Our target is a macro domain-containing protein from a flatworm, and the sequence here may be just one domain of it. The site is made mostly of loops, with some helical surface as well.

Here is the target: MVSDLGSRISLWRGDITHLQIDAIANAANSQLRGGGGVDGAIHKAAGSQLLAACQKLGGCPTGDAKLTPGFNLPSKYVIHCVGPVGRNDAALESTYRKALELCSEHNIQSVAFPCISTGVYGFPNEAAAKVALHTVLSYLKSHQEVGFLVVYI

And here is the starting minibinder: MRVPFSKDSVDEEGFIPLTEEDKRIIEEVAAEHVRSQGKRVRFAVATGAWYDPEKDIAYYDAAVRTEDGEQHDVELSADVRKADGDEFELTVN

In silico complex, binder last:
């Protein structure tokens, strides 16, 4: 049921760049210049217009998020989320919350998140997942306009 | 410090593939920059590399975490027009 909180969240494995969805989140750096991992895959799939759009944004502080079109991606938008390097629960919570606020502001009803701040950024996996899920669940309880959310594992 | 660079390795989007040695060099330059500001560095991570063909400049991005919990984002560049072989001097911007 779409109104049931559990039915609004899915776990998924696969290539986030293939999702037909309103928005996908990007694990971005603060320069919004692209990088390796999911960031590189998103830029490759979106084409060169994505980097050009990112450059016009002038960066994004850690703990924040910014929106671009999806260009050649199946998704309509990309939400560039800049998580902390190393453990910082408040900054990670902030970037998830800001990304979801962009969803509300732009009538984005479905969004997929990759792992943010894990891997080479050094946030421990279990701690990052707890912060992500807590933030997402808290937001969904008070915001029915976001109807569907995917969390990658 | 100096990094190797070749235009032939740059992908269609302008991204520069980094070896583990390239990452270590970028991270050390960024960490030393932050140390020169009087900070104690906990670690640094290379976060991206991109070549601008119009300016003929390679950009390298890093984040440095200090022992007191700060995060410093550092941009480095190499002007590839100033070649000495296939290696180029990194400049902190």
């Amino acid at each position: 049921m779409v109104s049931d909180l559990g039915s609004r969240i899915s776990l998924w494995r696969g290539d986030i760049t293939h999702l037909q969805i309103d928005a996908i989140a990007n694990a971005a750096n603060s320069q919004l210049r692209g990088g390796g991992g999911v960031d590189g895959a998103i830029h490759k799939a979106a084409g060169s217009q994505l980097l050009a759009a990112c450059q016009k944004l002038g960066g994004c502080p850690t703990g924040d998020a910014k929106l671009t079109p999806g260009f050649n991606l199946p998704s309509k938008y990309v939400i560039h989320c800049v998580g902390p390097v190393g453990r910082n629960d408040a900054a990670l919570e902030s970037t998830y919350r800001k990304a979801l606020e962009l969803c509300s502001e732009h009538n984005i009803q479905s969004v997929a998140f990759p792992c943010i701040s894990t891997g080479v950024y050094g946030f421990p996996n279990e701690a990052a997942a707890k912060v992500a899920l807590h933030t997402v669940l808290s937001y969904l309880k008070s915001h029915q306009e976001v109807g569907f959310l995917v969390v990658y594992i | 410090m100096r990094v190797p660079f070749s235009k032939d390795s740059v992908d269609e989007e302008g991204f520069i593939p980094l070896t583990e040695e390239d990452k270590r060099i970028i991270e050390e330059v960024a960490a030393e920059h932050v140390r020169s500001q009087g900070k104690r560095v906990r670690f640094a991570v290379a976060t991206g590399a991109w070549y601008d063909p119009e300016k003929d400049i390679a950009y390298y991005d890093a984040a440095v975490r200090t022992e007191d919990g700060e995060q410093h984002d550092v941009e480095l560049s190499a002007d590839v027009r100033k070649a000495d072989g296939d290696e180029f001097e990194l400049t902190v911007n």

Keep in mind the target's largely polar loop from Asn29 to Gly35, its helical residues around His43, and the hydrophobic side chains of Val85, Val120 and Tyr121. The binder faces them with a sheet and a loop. Every structure and effect I describe comes from computation, not from experiment.

We begin with R65V, on the binder's third strand. Assessed against the target, it shows essentially no change in predicted affinity. Arg65 hydrogen-bonds to the backbone of target Val85 and Arg87, whereas valine rests against Val85. Perhaps the nonpolar contact makes up for the lost bonds. The starting design remains the current lead.

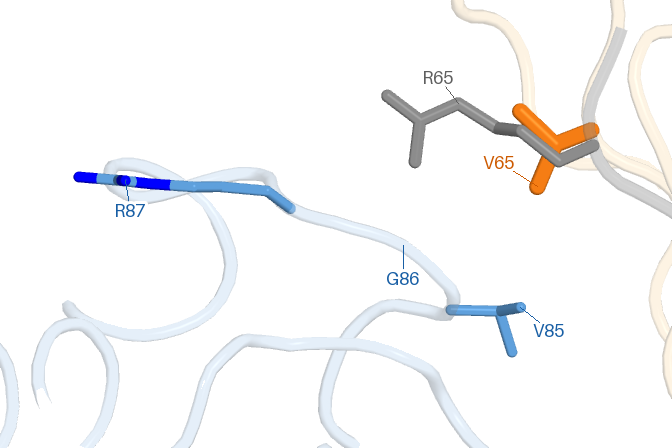
R65V beside target Val85, Gly86 and Arg87, with the old side chain gray, the new one orange and the target's residues blue. Only one of the repeated predictions is pictured each time, with dashes for its possible hydrogen bonds; a bond that most other predictions lack is treated as absent in the text.

The next trial combines A62S, R65D and Q71R, and the predicted strength of binding shrinks. Binder Ala62 has no stable contact to lose, but Arg65 and Gln71 both hydrogen-bond to the target's Val85 backbone. The variant cannot be placed reliably on the target, and we can't single out one edit as the cause.

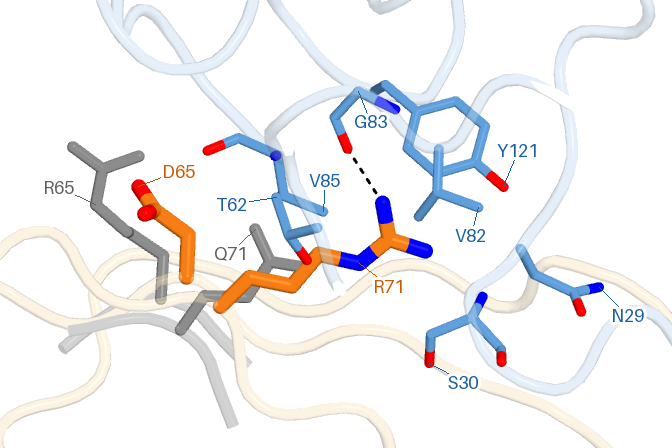
Q71R and R65D, with target Ser30, Thr62, Val85 and Tyr121.

Now E13L, in the binder's loop. All told, this variant is predicted to bind more strongly. Glutamate only grazes the target's helical surface, while leucine settles against His43, Lys44 and Ser48. Even polar residues offer carbon surfaces, and leucine probably covers them better. This becomes the current lead.

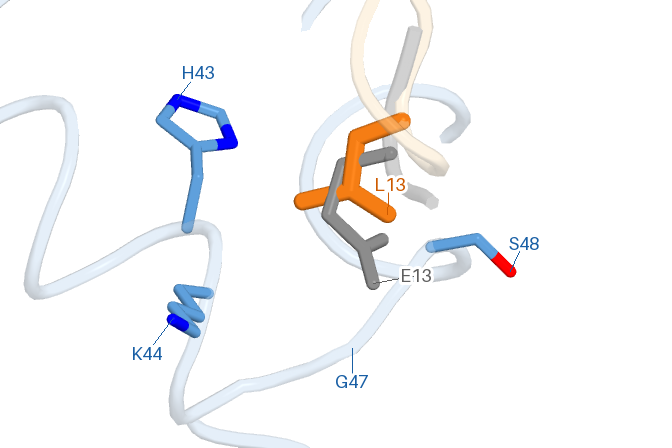
E13L beside target His43, Lys44, Gly47 and Ser48.

With F43Y, D73Y and E75I together, modelled binding deteriorates sharply. In the lead, Phe43 touches target Val85, Asp73 hydrogen-bonds to target Ser30, and Glu75 forms a salt bridge with target Arg33. No trustworthy arrangement emerges for the variant. Losing those polar partnerships is a plausible cause, though the edits aren't separated.

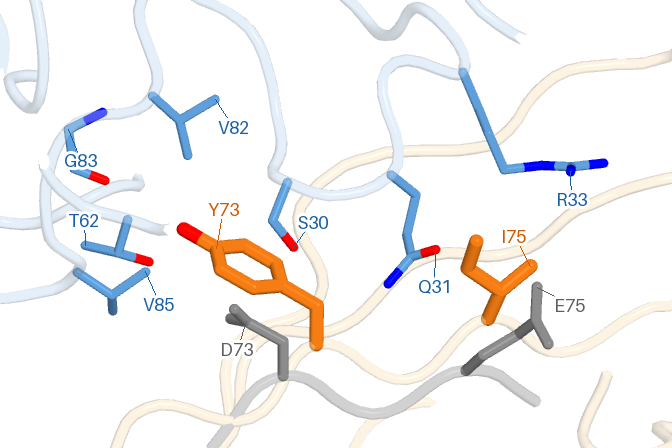
D73Y and E75I, with target Ser30, Gln31, Arg33 and Thr62.

A quick look at F15W: it seems to hurt predicted binding. Phe15, in the binder's loop, lies against target Gly34 and His43. Tryptophan keeps these, reaches Gly40 and hydrogen-bonds to the Arg33 backbone. But binder Asp61 loses its packing against Arg33, so the larger ring may disturb its surroundings. We keep phenylalanine.

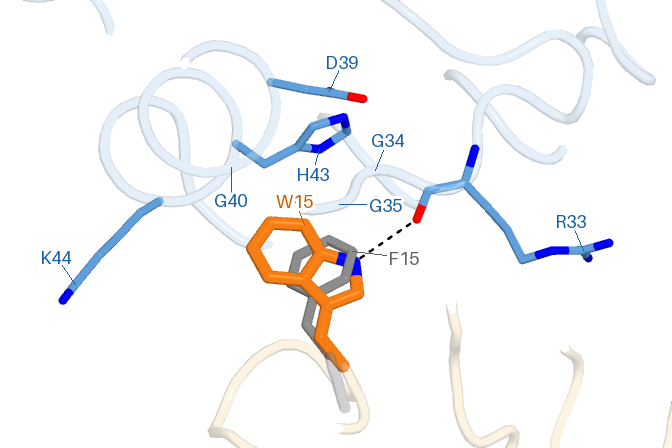
F15W among target Arg33, Gly34, Gly40 and His43.

R65V comes up again, now on the lead carrying Leu13, and computed affinity for the target is about the same. Backbone hydrogen bonds again give way to contact with target Val85, and the edit is set aside.

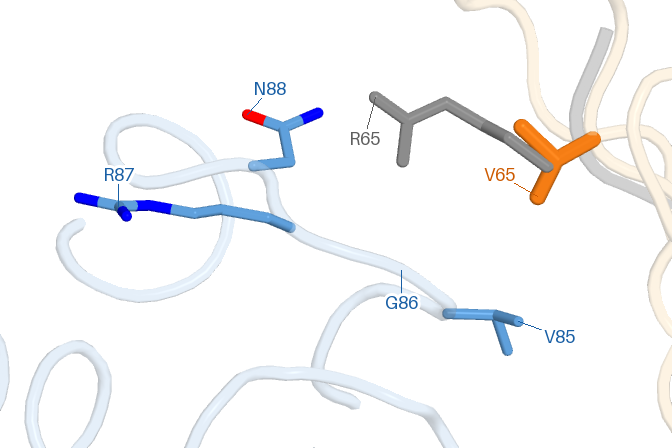
R65V beside target Val85, Gly86, Arg87 and Asn88.

For the F15Y variant, the expected strength of binding drops. Tyrosine keeps the contacts with target Gly34 and His43 and adds a hydrogen bond to the Arg33 backbone, while binder Glu12 gains a salt bridge to target Lys44. These contacts don't explain the loss. Phe15 stays.

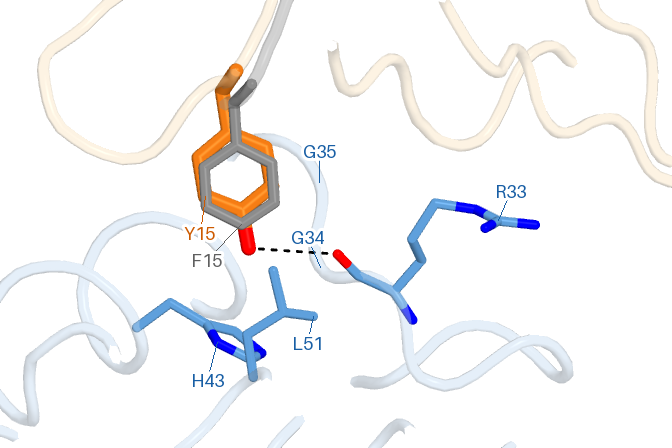
F15Y among target Arg33, Gly34, His43 and Leu51.

Next come F43R, R65V and V74L. Taken together, they are predicted to make the binder hold on more strongly. Arg43, on the second strand, touches target Val85 as phenylalanine does, and Val65 joins it there. Binder residue 74 only brushes target Gln31, before and after. Since R65V alone is neutral, the gain presumably involves the other edits or the combination. All three enter the current lead.

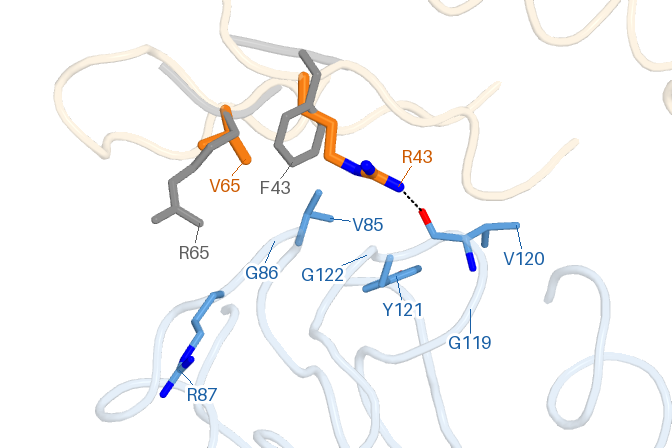
F43R and R65V, with target Val85, Gly86, Arg87 and Val120.

For the L13E variant, binding is expected to deteriorate. Leucine lies against target His43 and Ser48. The restored glutamate touches Gly47 and Ser48 and hydrogen-bonds to the Ser48 backbone, but it leaves His43. Covering that histidine appears to be worth more than the new bond, and we keep leucine.

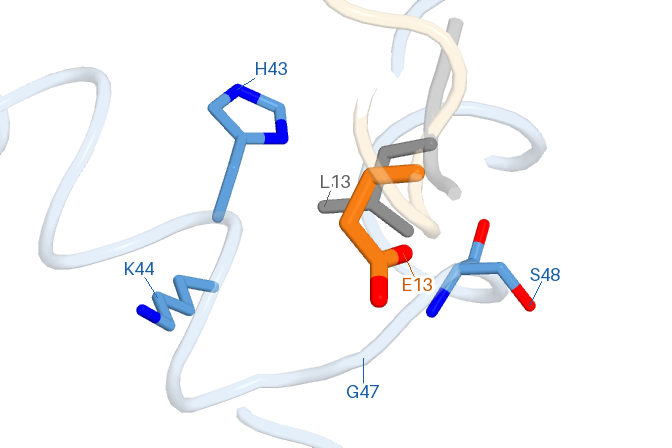
L13E beside target His43, Lys44, Gly47 and Ser48.

A quick pass on R43M: it seems to help predicted binding. Arginine contacts target Val85, and methionine extends that contact to Gly86. A flexible, uncharged chain probably suits this nonpolar spot better. Met43 joins the current lead.

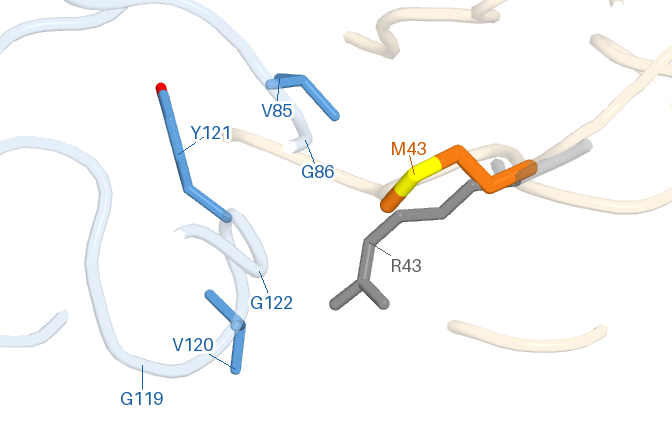
R43M, with target Val85, Gly86, Val120 and Tyr121.

Variant D61R, assessed against the target, shows a large loss in predicted affinity. Asp61, on the binder's third strand, nestles against target Gln31 and Arg33 and forms a salt bridge with the latter. The variant has no dependable placement, but we can infer that it would bring positive charges face to face. Asp61 stays.

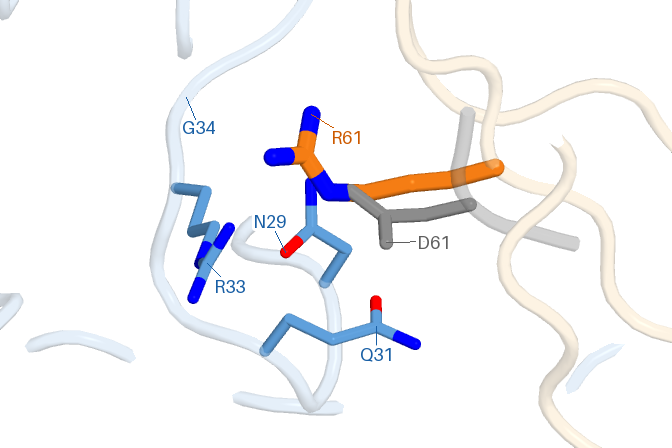
D61R, with target Asn29, Gln31, Arg33 and Gly34.

For Q71L, the computed strength of binding falls steeply. Gln71, on the binder's fourth strand, lies against target Thr62 and Val85, hydrogen-bonding to the threonine and to the valine's backbone. Leucine's side chain cannot make such bonds, which may be why no convincing complex emerges. We keep glutamine.

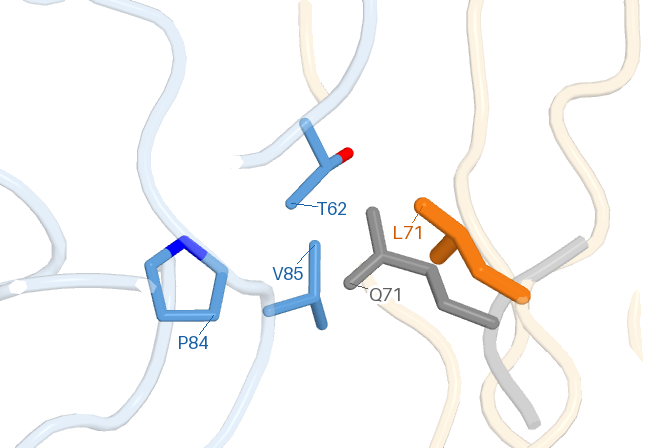
Q71L beside target Thr62, Pro84 and Val85.

Then L13T. Overall, this variant is predicted to bind more weakly. Threonine touches target Lys44 but gives up leucine's contacts with His43 and Ser48. It is probably too short and polar to cover the same surface, and the lead is unchanged.

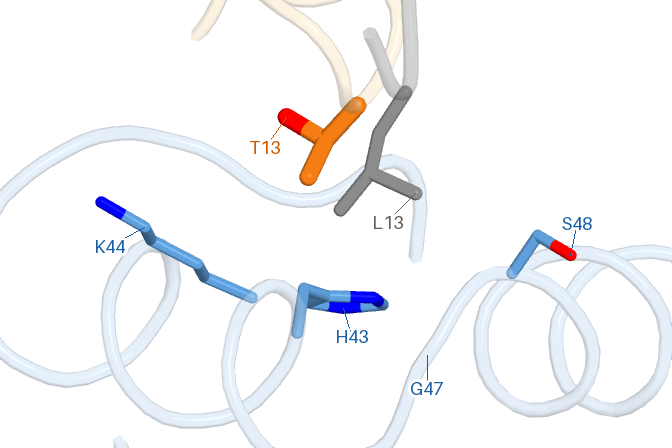
L13T beside target His43, Lys44, Gly47 and Ser48.

For the D73N variant, modelled binding persists more or less unchanged. Like aspartate, asparagine sits against target Ser30 and hydrogen-bonds to Ser30 and Thr62. That suggests hydrogen bonding matters more than charge at this fourth-strand position. The lead retains Asp73.

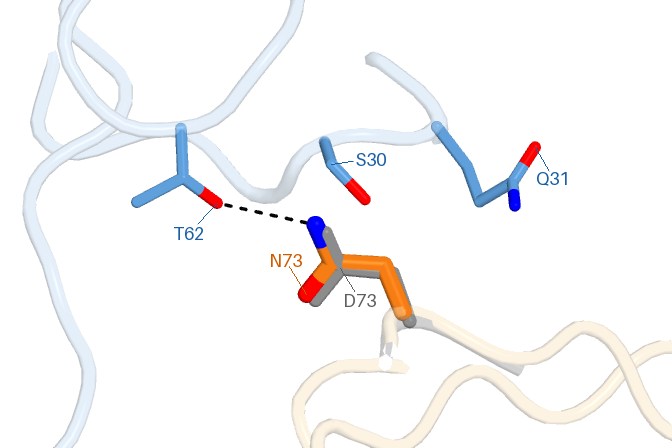
D73N beside target Ser30, Gln31 and Thr62.

A brief look at G48H, Y59D and D73S together: they seem to hurt predicted binding badly. Binder Gly48 skims target Asn29, Gly34 and Gly35, where histidine might not fit. Binder Tyr59 leans on target Arg33, and aspartate removes that ring, while serine may be too short to replace Asp73. With no reliable structure for the variant, these remain guesses. None is kept.

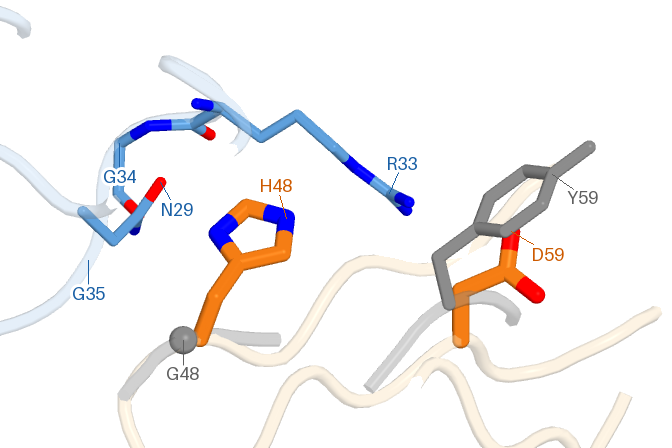
G48H and Y59D, with target Asn29, Arg33, Gly34 and Gly35.

Variant F88V, set against the target, shows a gain in computed affinity. This position is on the binder's fifth strand, and neither side chain makes lasting contact with the target. The contacts offer no explanation, so the effect may be indirect. Val88 is carried forward.

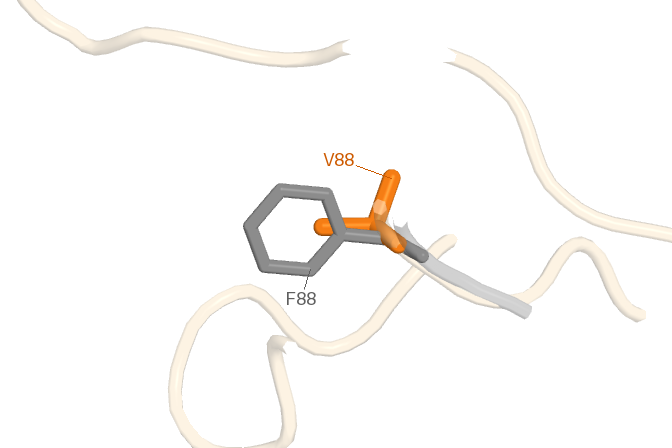
F88V, with no target residue near enough to be drawn.

That gives us the best design of the series, which carries E13L, F43M, R65V, V74L and F88V. It is predicted to bind far better than the start, and its interface is modelled with confidence.

Here is its sequence: MRVPFSKDSVDELGFIPLTEEDKRIIEEVAAEHVRSQGKRVRMAVATGAWYDPEKDIAYYDAAVVTEDGEQHDLELSADVRKADGDEVELTVN

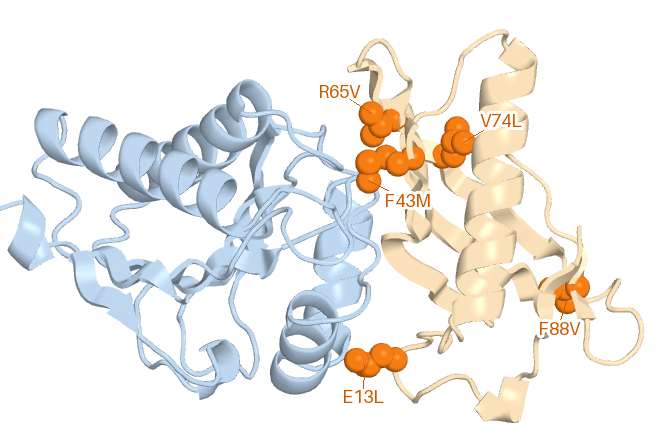
The whole final complex, with the target pale blue, the binder pale orange and side chains that differ from the start as orange spheres.

So what does this target want? At its helical surface, the predictions favor hydrophobic residues in the binder's loop, both reaching target His43: leucine at 13 over glutamate or threonine, and phenylalanine at 15 over tyrosine or tryptophan. Around target Val85, they favor methionine over arginine at binder position 43, alongside Val45 and Ala63, while position 65 accepts arginine or valine. Binder Thr47 meets target Asn29 and Tyr121, though no trial tests it. Away from the interface, valine is preferred to phenylalanine at 88.

Toward the target's polar residues, the predictions favor matching chemistry. Target Arg33 takes salt bridges from binder Asp61 and Glu75, with the rings of Trp50 and Tyr59 against it. Target Ser30 and Thr62 call for hydrogen-bonding partners, supplied by glutamine at binder position 71 and aspartate or asparagine at 73. The predictions argue against a positive charge at 61, against leucine at 71, and against assuming that an added hydrogen bond makes a better binder.